# Fitting an antibody to a Nitrogeniibacter sugar metabolism regulator

A lone tryptophan sits on a strand of the target, a sugar metabolism transcriptional regulator from Nitrogeniibacter, in a site rich in arginine. The binder is an antibody Fv. Every structure and binding effect described here is computed by a predictive model, not measured.

Target sequence: MLLNRLRDTLKQRERASVQELSLALGMTPDALRAMLDTLERKGRVHKLPAQTNCGDCCKCNPDTLDVYAWSAPR

Starting binder: VH: EVQLVQSGAEVKKPGESLKISCKGSGYSFSIYSIGWVRQMPGKGLEWMGIIDLYRSDIRYSPSFQGQVTISADKSISTAYLQWSSLKASDTAMYYCARTRLNSRILLFWGQGTLVTVSS VL: DIVMTQSPDSLAVSLGERATINCKSSQSLYDEDWGSNLLAWYQQKPGQPPKLLIYWASTRASGVPDRFSGSGSGTDFTLTISSLQAEDVAVYYCQQTLEAPVTFGQGTKVEIK

Predicted structure:
Amino acid sequence: MLLNRLRDTLKQRERASVQELSLALGMTPDALRAMLDTLERKGRVHKLPAQTNCGDCCKCNPDTLDVYAWSAPR
Amino acid sequence: EVQLVQSGAEVKKPGESLKISCKGSGYSFSIYSIGWVRQMPGKGLEWMGIIDLYRSDIRYSPSFQGQVTISADKSISTAYLQWSSLKASDTAMYYCARTRLNSRILLFWGQGTLVTVSS
Amino acid sequence: DIVMTQSPDSLAVSLGERATINCKSSQSLYDEDWGSNLLAWYQQKPGQPPKLLIYWASTRASGVPDRFSGSGSGTDFTLTISSLQAEDVAVYYCQQTLEAPVTFGQGTKVEIK
């Protein structure tokens, strides 16, 4: 199940960017970001402080550099 | 590379105040939690509480609520445990520990601060 | 509060033999959102701070030897040391990480025969 794979990836890595998750899960960034937005509204994930530099991906969509983590247990 | 360095051993008298420290390095201090654990001489581990630096949320074990204060100064990457009036029963080893991200799993531990409270 | 109870309180095991430590929680530690049993094991050697061995009931922390394994689910959990080494003499603690206040088991002292 794709949700379980996302959860397990974030748990294992602690945090990951949209770009890293897209590569790991084989999802387009747009589909992944839509899922992450829904999960964030439900409190299942949250966004970490943004990175300030683009590095080698200066032409990347800025949203693919957003870093997410799976939310803490209650 | 992740290190938690605690302040040195303390010898105090009952009724005195004390603030011990736990300085984190080698990681982004403000997105992790720091837990505090007491170990009385010859006894097991007792969870005292946790500070979630990302959410600025502090939670105490009921046994320690009102007995200690947990705080932090993000600008110097330091967490604190504080007593306003020490008791002899506060004699113990005190550990700080950084969690895994967004969990209560105590992954990196400080070396401990021995607090001795005696007349 | 979730009560964590370990058994036995102490255990003597010959070098190279298996040591088994049990931990029981007063309620299930499974979290559907997290998808794991939120149970950790710690080792504390004499004069040292505790060290994380196992989290999520069965995941070994980085650098922990393969002889350490965790198993169980719900309310019943086990730490196994498949072939006890001299350096494994320690007190072992289970800990639930499901909810605050976080609670530890009382500890199990493992000694050489």

Binder residues carry H: for the heavy chain or L: for the light, and target residues have no prefix. Numbering is sequential along each chain. Each variant is built from and compared with the baseline, the best design so far.

## 1. Three loops at once

What follows from H:I31→L, L:D31→W and L:T97→V?

The set is predicted to be damaging. In the baseline, H:I31 rests against P49, L:D31 grazes P73 and R74, and L:T97 makes no lasting contact. The variant cannot be placed reliably, so the cause stays open.

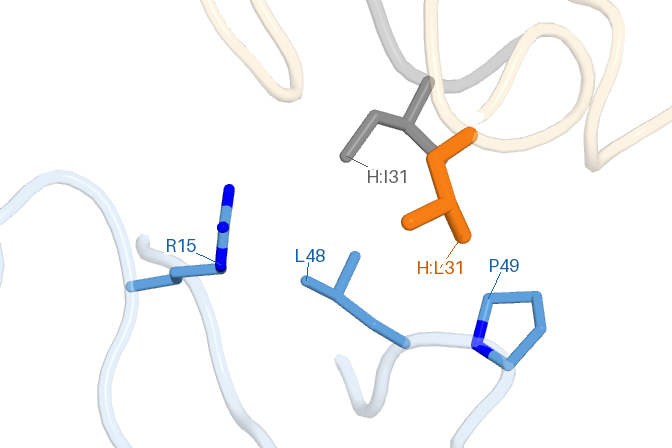
H:I31→L, with the old side chain gray, the new one orange, and target R15, L48 and P49 blue. Here and below, any dashes link polar atoms that lie close in one sampled model; the discussion ignores those that don't recur across predictions.

## 2. Glycine, asparagine and phenylalanine

How do H:Y54→G, H:R100→N and L:D31→F fare?

Severe damage is predicted, with no dependable pose. H:Y54 ordinarily lies against H46 and P49 and hydrogen-bonds to the K47 backbone, while H:R100 reaches E14 and the K11 backbone. Shorter side chains may forfeit these contacts, though the new phenylalanine could also contribute.

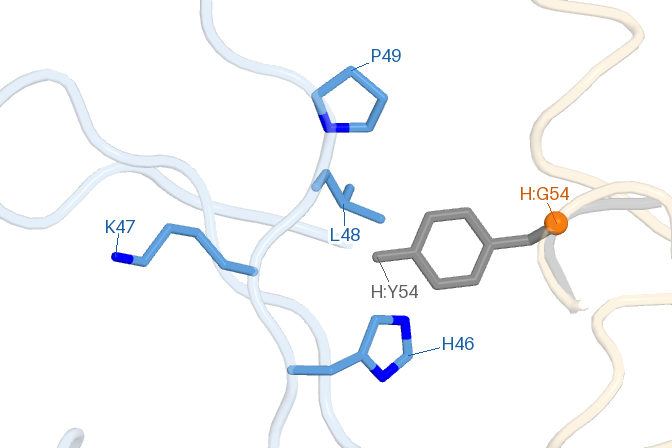
H:Y54→G overlaid on the earlier pose, beside H46, K47, L48 and P49.

## 3. Acid to amide

Does L:D33→N alone matter?

Yes, it is predicted to be damaging. This CDR-L1 aspartate forms a salt bridge with R44, and its backbone hydrogen-bonds to W70. Asparagine is similar in size but neutral; without a trustworthy pose, it is unclear whether charge is the reason.

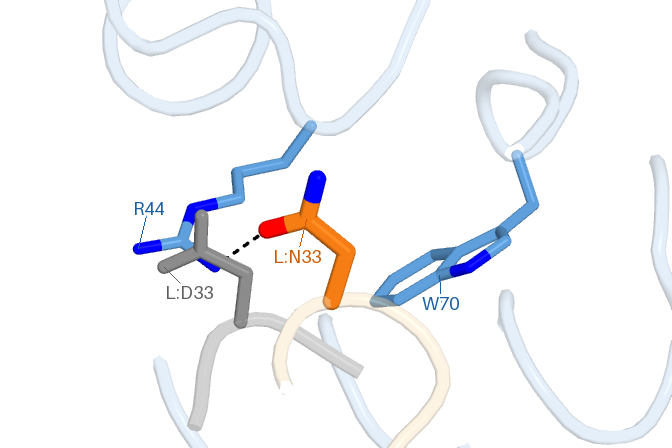
L:D33→N beside R44 and W70.

## 4. Two leucines and a glycine

What about H:R104→L, L:D33→L and L:S36→G?

Together they are predicted to be damaging, and the binder's placement is uncertain. The original side chains bond to the R74 backbone, R44 and K11, respectively. None of the replacements offers a polar side chain, but their effects cannot be separated.

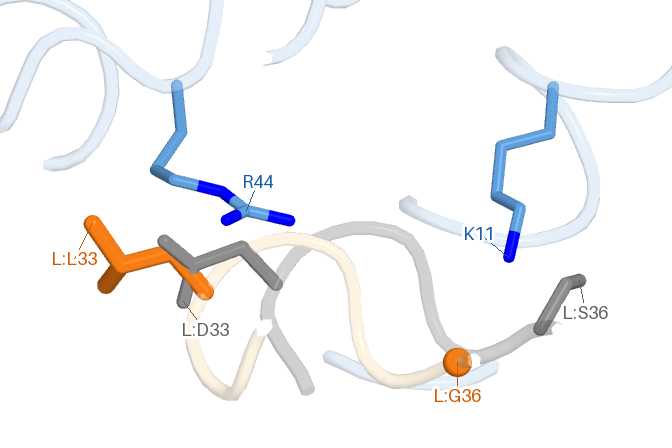
L:D33→L and L:S36→G with K11 and R44.

## 5. One methyl group

What does L:G35→A do?

It is predicted to be advantageous and joins the baseline. Glycine only brushes R7 and K11, whereas alanine settles against the helix residue R7, plausibly using the nonpolar stem of that arginine. Elsewhere, L:W34 gains a hydrogen bond to the S71 backbone, and H:I31 meets R15.

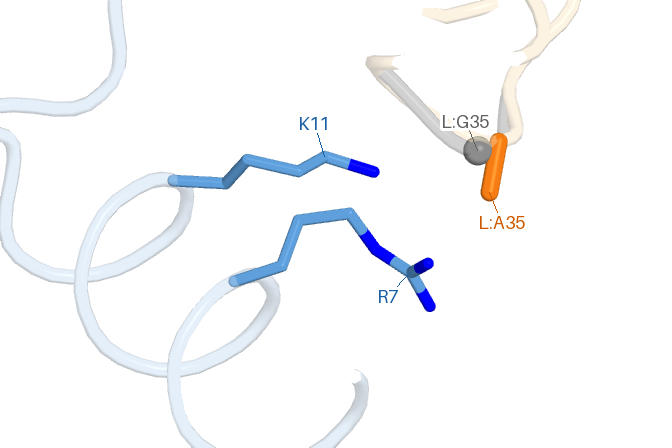
L:G35→A near R7 and K11.

## 6. CDR-H1 and CDR-H3

How does this baseline respond to H:S28→G, H:I31→Y and H:L101→M?

The mutations are predicted to be highly damaging. Beforehand, H:S28 skims Q51, H:I31 touches R15 and P49, and H:L101 lies against E14 and R15. Reshaping neighbours of R15 might spoil the fit, but no reliable pose confirms this.

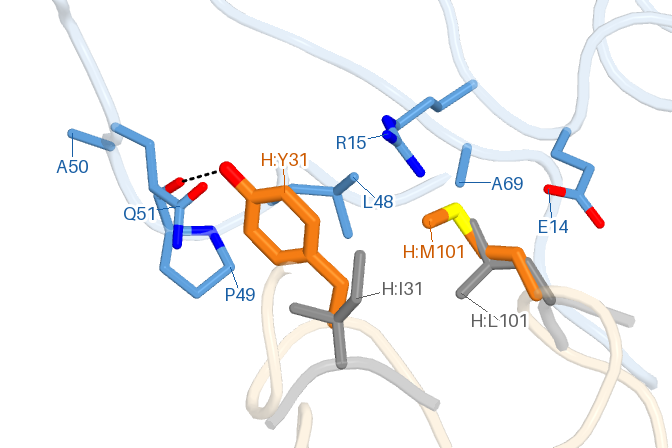
H:I31→Y and H:L101→M among E14, R15, L48 and P49.

## 7. Two leucines and a tryptophan

Where do H:Y54→L, L:D33→W and L:A35→L lead?

Heavy damage is predicted. H:L54 keeps H46 and P49 but loses L48 and the K47 backbone bond. L:W33 leans on R44 and W70 without the former salt bridge or backbone bond, and L:L35 still touches R7. H:R100 gains a salt bridge to E14 as H:Y32 loses its bond there. The lost polar contacts may outweigh the gains.

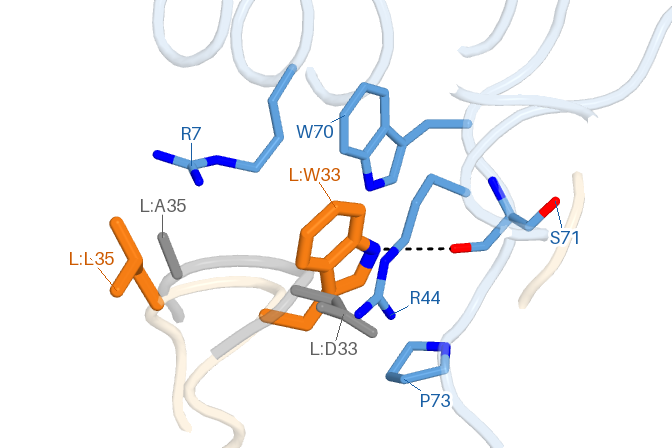
L:D33→W and L:A35→L with R7, R44 and W70.

## 8. Tyrosine, serine and isoleucine

What happens with H:L101→Y, H:R104→S and L:S36→I?

This trio is predicted to be strongly damaging and leaves the complex unresolved. Isoleucine cannot reproduce the hydrogen bond from L:S36 to K11, serine may fall short of the R74 backbone, and tyrosine needs more room beside E14 and R15.

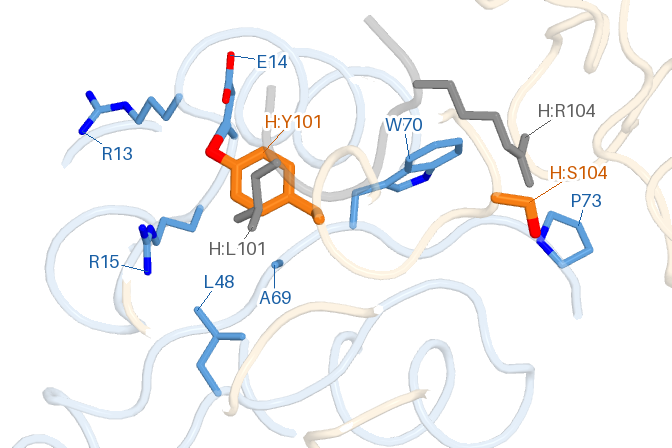
H:L101→Y and H:R104→S near E14, R15, W70 and P73.

## 9. A stretch of CDR-H3

What is the effect of H:L101→D, H:N102→P and H:S103→Y?

It is predicted to be very damaging. H:D101 pairs with R15 but sits near the like-charged E14. H:P102 touches W70 and S71 yet loses asparagine's hydrogen bonds to H46 and the W70 backbone. Although H:Y103 newly reaches W70 and P73, bonds to the K47 and R74 backbones disappear elsewhere. Repulsion and lost hydrogen bonds are plausible causes.

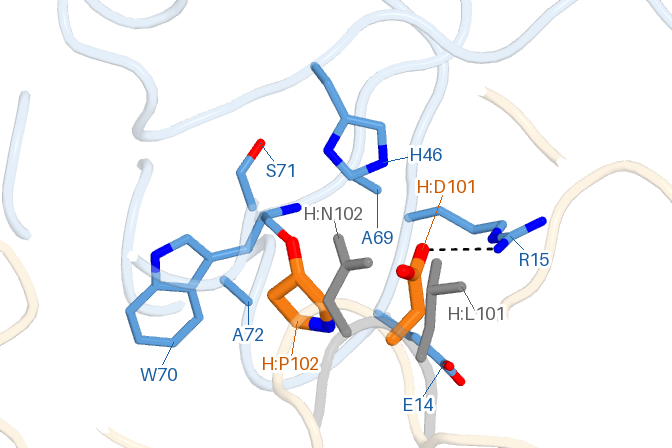
H:N102→P and H:L101→D among E14, R15, H46 and W70.

## 10. Two glycines and an isomer

How do H:S33→G, H:L101→I and L:A35→G compare with the baseline?

They are predicted to be severely damaging, and no clear pose emerges. L:A35→G removes the helpful methyl at R7, while isoleucine shifts a branch point beside E14 and R15. H:S33 has no consistent target contact, though glycine could loosen its loop.

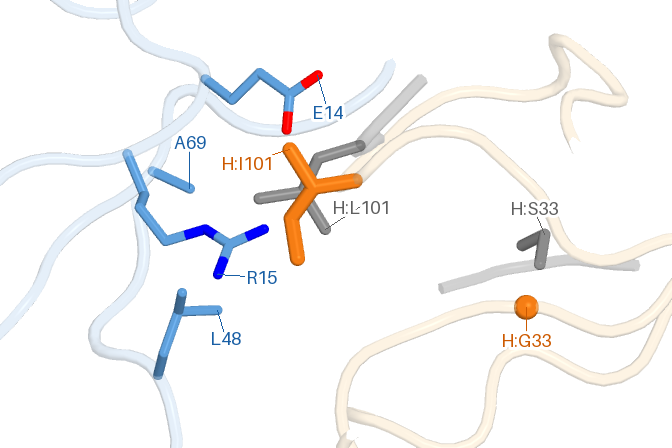
H:L101→I and H:S33→G with E14, R15, L48 and A69.

## 11. Arginine to tyrosine

Does H:R104→Y shift the balance?

The swap is predicted to be tolerated, with essentially no change, and is not kept. Tyrosine preserves the hydrogen bond to the R74 backbone and adds contact with P73. However, L:W34 and L:L38 let go of that proline, so gains and losses may cancel.

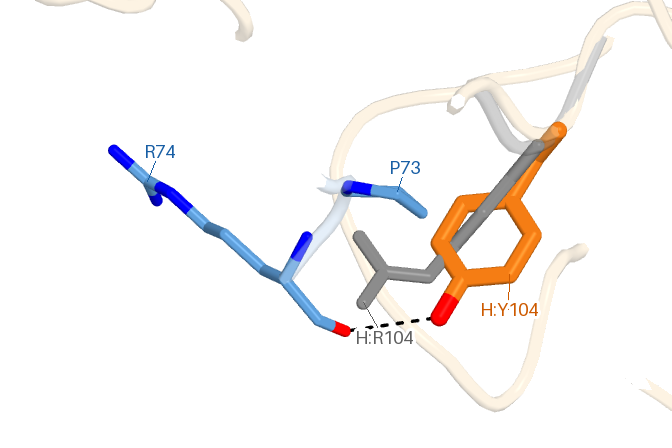
H:R104→Y beside P73 and R74.

## 12. Tyrosine to leucine

What does H:Y54→L do by itself?

It is predicted to be tolerated, about level with the baseline, which stays. Leucine retains P49 while giving up H46, L48 and the K47 backbone bond, and H:R100 gains contact with E14. Nonpolar contact with the proline may suffice here.

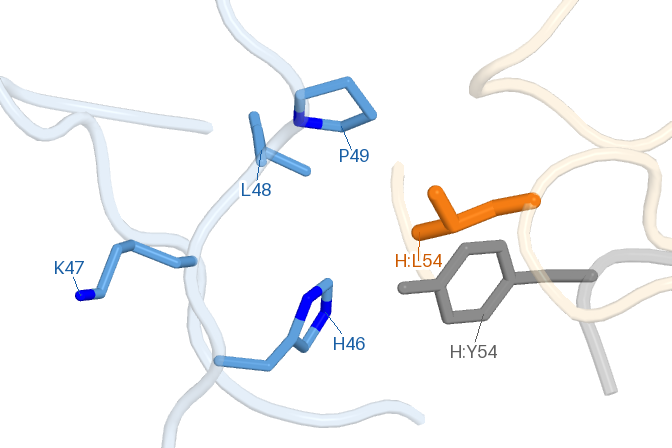
H:Y54→L near H46, K47, L48 and P49.

## 13. Three hydroxyl side chains

What comes of H:Y32→S, H:N102→Y and L:L38→T?

The prediction is substantial damage, without a settled pose. H:Y32 normally hydrogen-bonds to E14, H:N102 bonds to H46 and the W70 backbone, and L:L38 touches P73. The smaller residues may lose reach, and a ring may fit poorly in place of the compact amide.

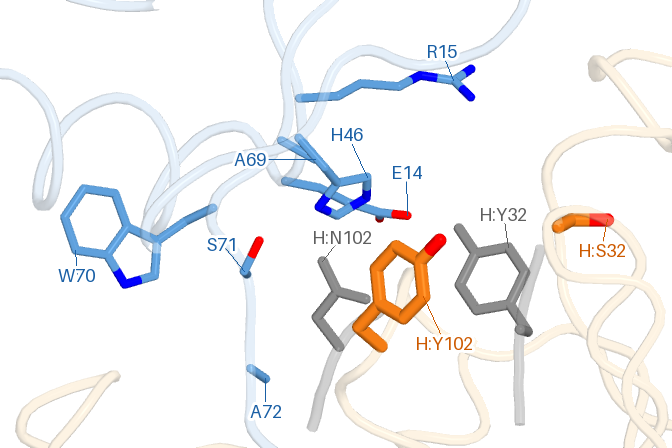
H:N102→Y and H:Y32→S with E14, H46, W70 and S71.

## 14. Rearranging aromatic rings

How do H:Y54→L, H:L101→F and H:R104→Y behave together?

The combination is predicted to be advantageous, and all three enter the baseline. H:F101 loses a backbone hydrogen bond to E14 but extends its contacts beyond E14 and R15 to nonpolar L48 and A69. H:L54 meets L48 and P49, and H:Y104 lies along P73 and R74. H:N102 trades its H46 bond for the S71 backbone, while H:R59 bonds to the R74 backbone.

Since the other two mutations are neutral singly, phenylalanine's wider coverage is a likely contributor, though it may depend on them.

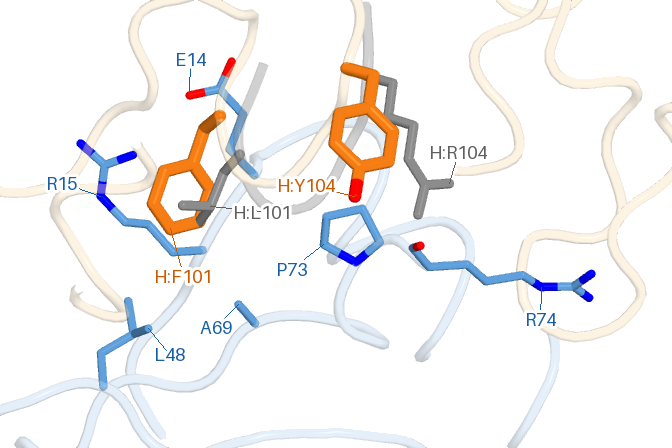
H:L101→F and H:R104→Y among E14, R15, L48, A69, P73 and R74.

## 15. Within CDR-L1

What results from L:D31→S, L:D33→G and L:S36→N?

These are predicted to be highly damaging, leaving the binding geometry uncertain. L:D31 is only marginally in touch with R74, but L:D33 engages R44, W70 and S71, and L:S36 bonds to K11. Glycine may sacrifice both side-chain contact and loop rigidity.

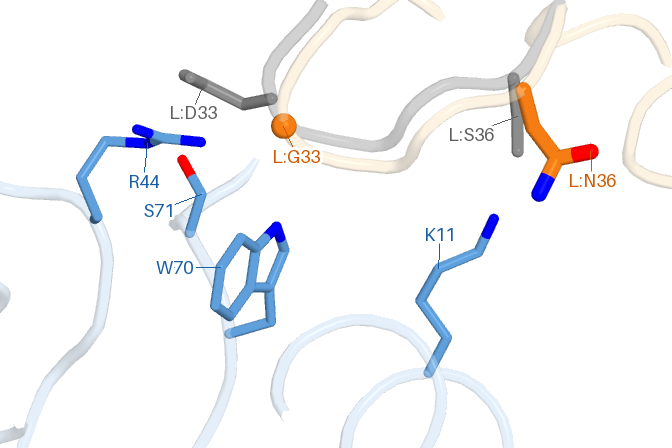
L:D33→G and L:S36→N overlaid on the earlier pose, with K11, R44, W70 and S71.

## 16. CDR-H2 and CDR-H3

How does the design take H:R59→F, H:F101→I and H:N102→Y?

Major damage is predicted. H:F59 loses the R74 backbone bond. H:I101 keeps E14, L48 and A69 but drops R15, while H:Y102 touches H46, A69 and S71 without bonding to the W70 and S71 backbone. Bulk seems a poor substitute for those hydrogen bonds.

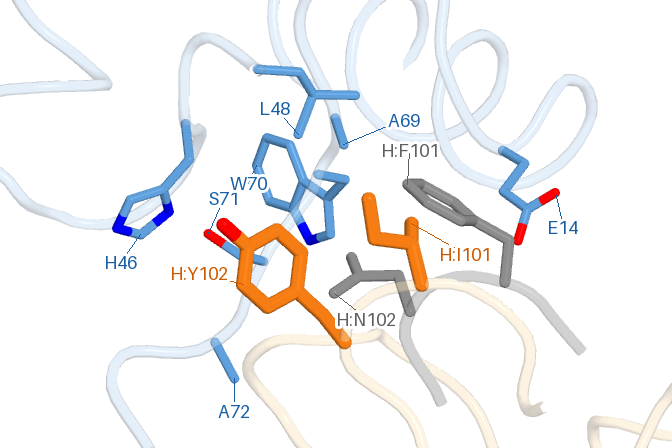
H:N102→Y and H:F101→I near E14, H46, A69 and S71.

## 17. Shifting a tryptophan

What do H:R55→Y, L:D33→W and L:W34→T bring?

They are predicted to be severely damaging, with no credible placement. In the baseline, H:R55 bonds to H46 and touches A72, L:D33 pairs with R44, and L:W34 spans K11 and W70 while bonding to the S71 backbone. Threonine probably cannot cover that span, although any of the mutations could be responsible.

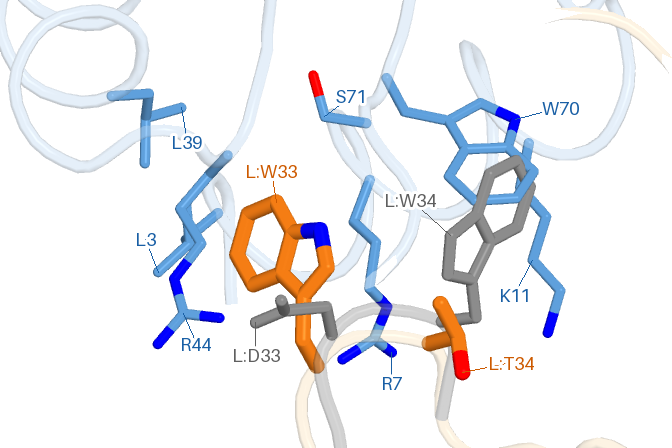
L:D33→W and L:W34→T with K11, R44, W70 and S71.

## 18. Branched side chains

What is the outcome of H:S103→T, L:D33→V and L:V102→L?

The set is predicted to be advantageous and is kept. L:V33 gives up the salt bridge yet still rests on R44 and retains its backbone bond to W70, so charge appears dispensable here. Like their predecessors, H:T103 just grazes P73 and L:L102 has no stable target contact. H:R100 gains contact with E14, but the contacts do not clearly explain the improvement.

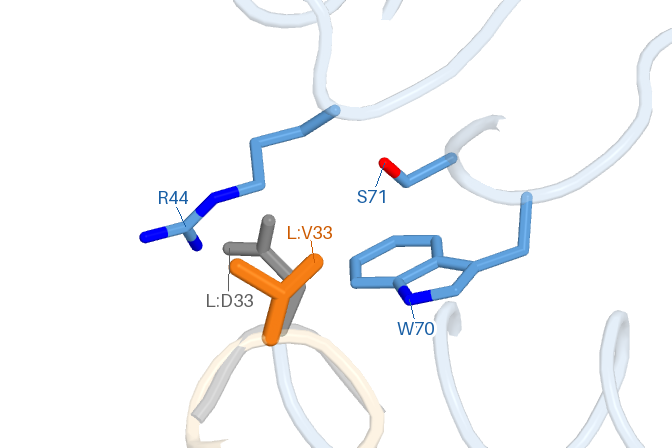
L:D33→V beside R44, W70 and S71.

## The resulting design

Variant 18 is the best overall, predicted to be far better than the start. It carries H:Y54→L, H:L101→F, H:S103→T, H:R104→Y, L:D33→V, L:G35→A and L:V102→L.

Final binder: VH: EVQLVQSGAEVKKPGESLKISCKGSGYSFSIYSIGWVRQMPGKGLEWMGIIDLLRSDIRYSPSFQGQVTISADKSISTAYLQWSSLKASDTAMYYCARTRFNTYILLFWGQGTLVTVSS VL: DIVMTQSPDSLAVSLGERATINCKSSQSLYDEVWASNLLAWYQQKPGQPPKLLIYWASTRASGVPDRFSGSGSGTDFTLTISSLQAEDVAVYYCQQTLEAPLTFGQGTKVEIK

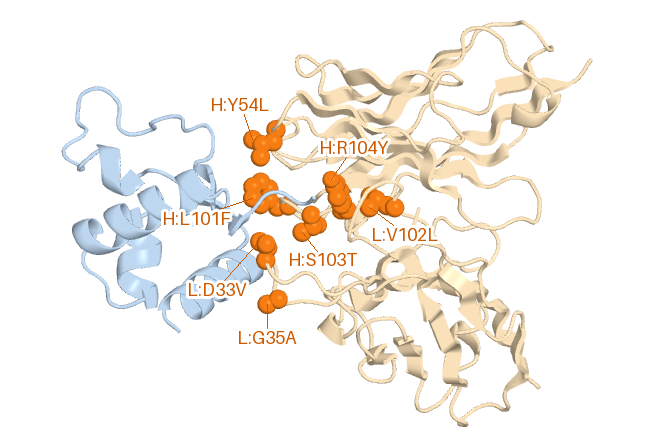
The final complex, with the target pale blue, the binder pale orange and mutated side chains as orange spheres.

## What this target wants

The predictions favor an interface carried by CDR-H3 and CDR-L1. In CDR-H3, that means phenylalanine at H:101 reaching L48 and A69, a compact amide at H:102 for the W70 and S71 backbone, arginine at H:100 beside E14, and tyrosine or arginine at H:104 for R74. CDR-H2 adds leucine or tyrosine at H:54 against P49, with hydrogen bonds from H:R55 and H:R59.

In CDR-L1, they favor tryptophan at L:34 between K11 and W70, alanine at L:35 against R7, serine at L:36 for K11, and valine or aspartate at L:33 beside R44. Only the alanine's benefit is shown in isolation.

The predictions argue against asparagine at L:33. Less certainly, because the evidence comes from combined mutations, they also disfavor tryptophan or glycine there, an acid at H:101 next to E14, and replacing H:N102, L:W34 or L:S36.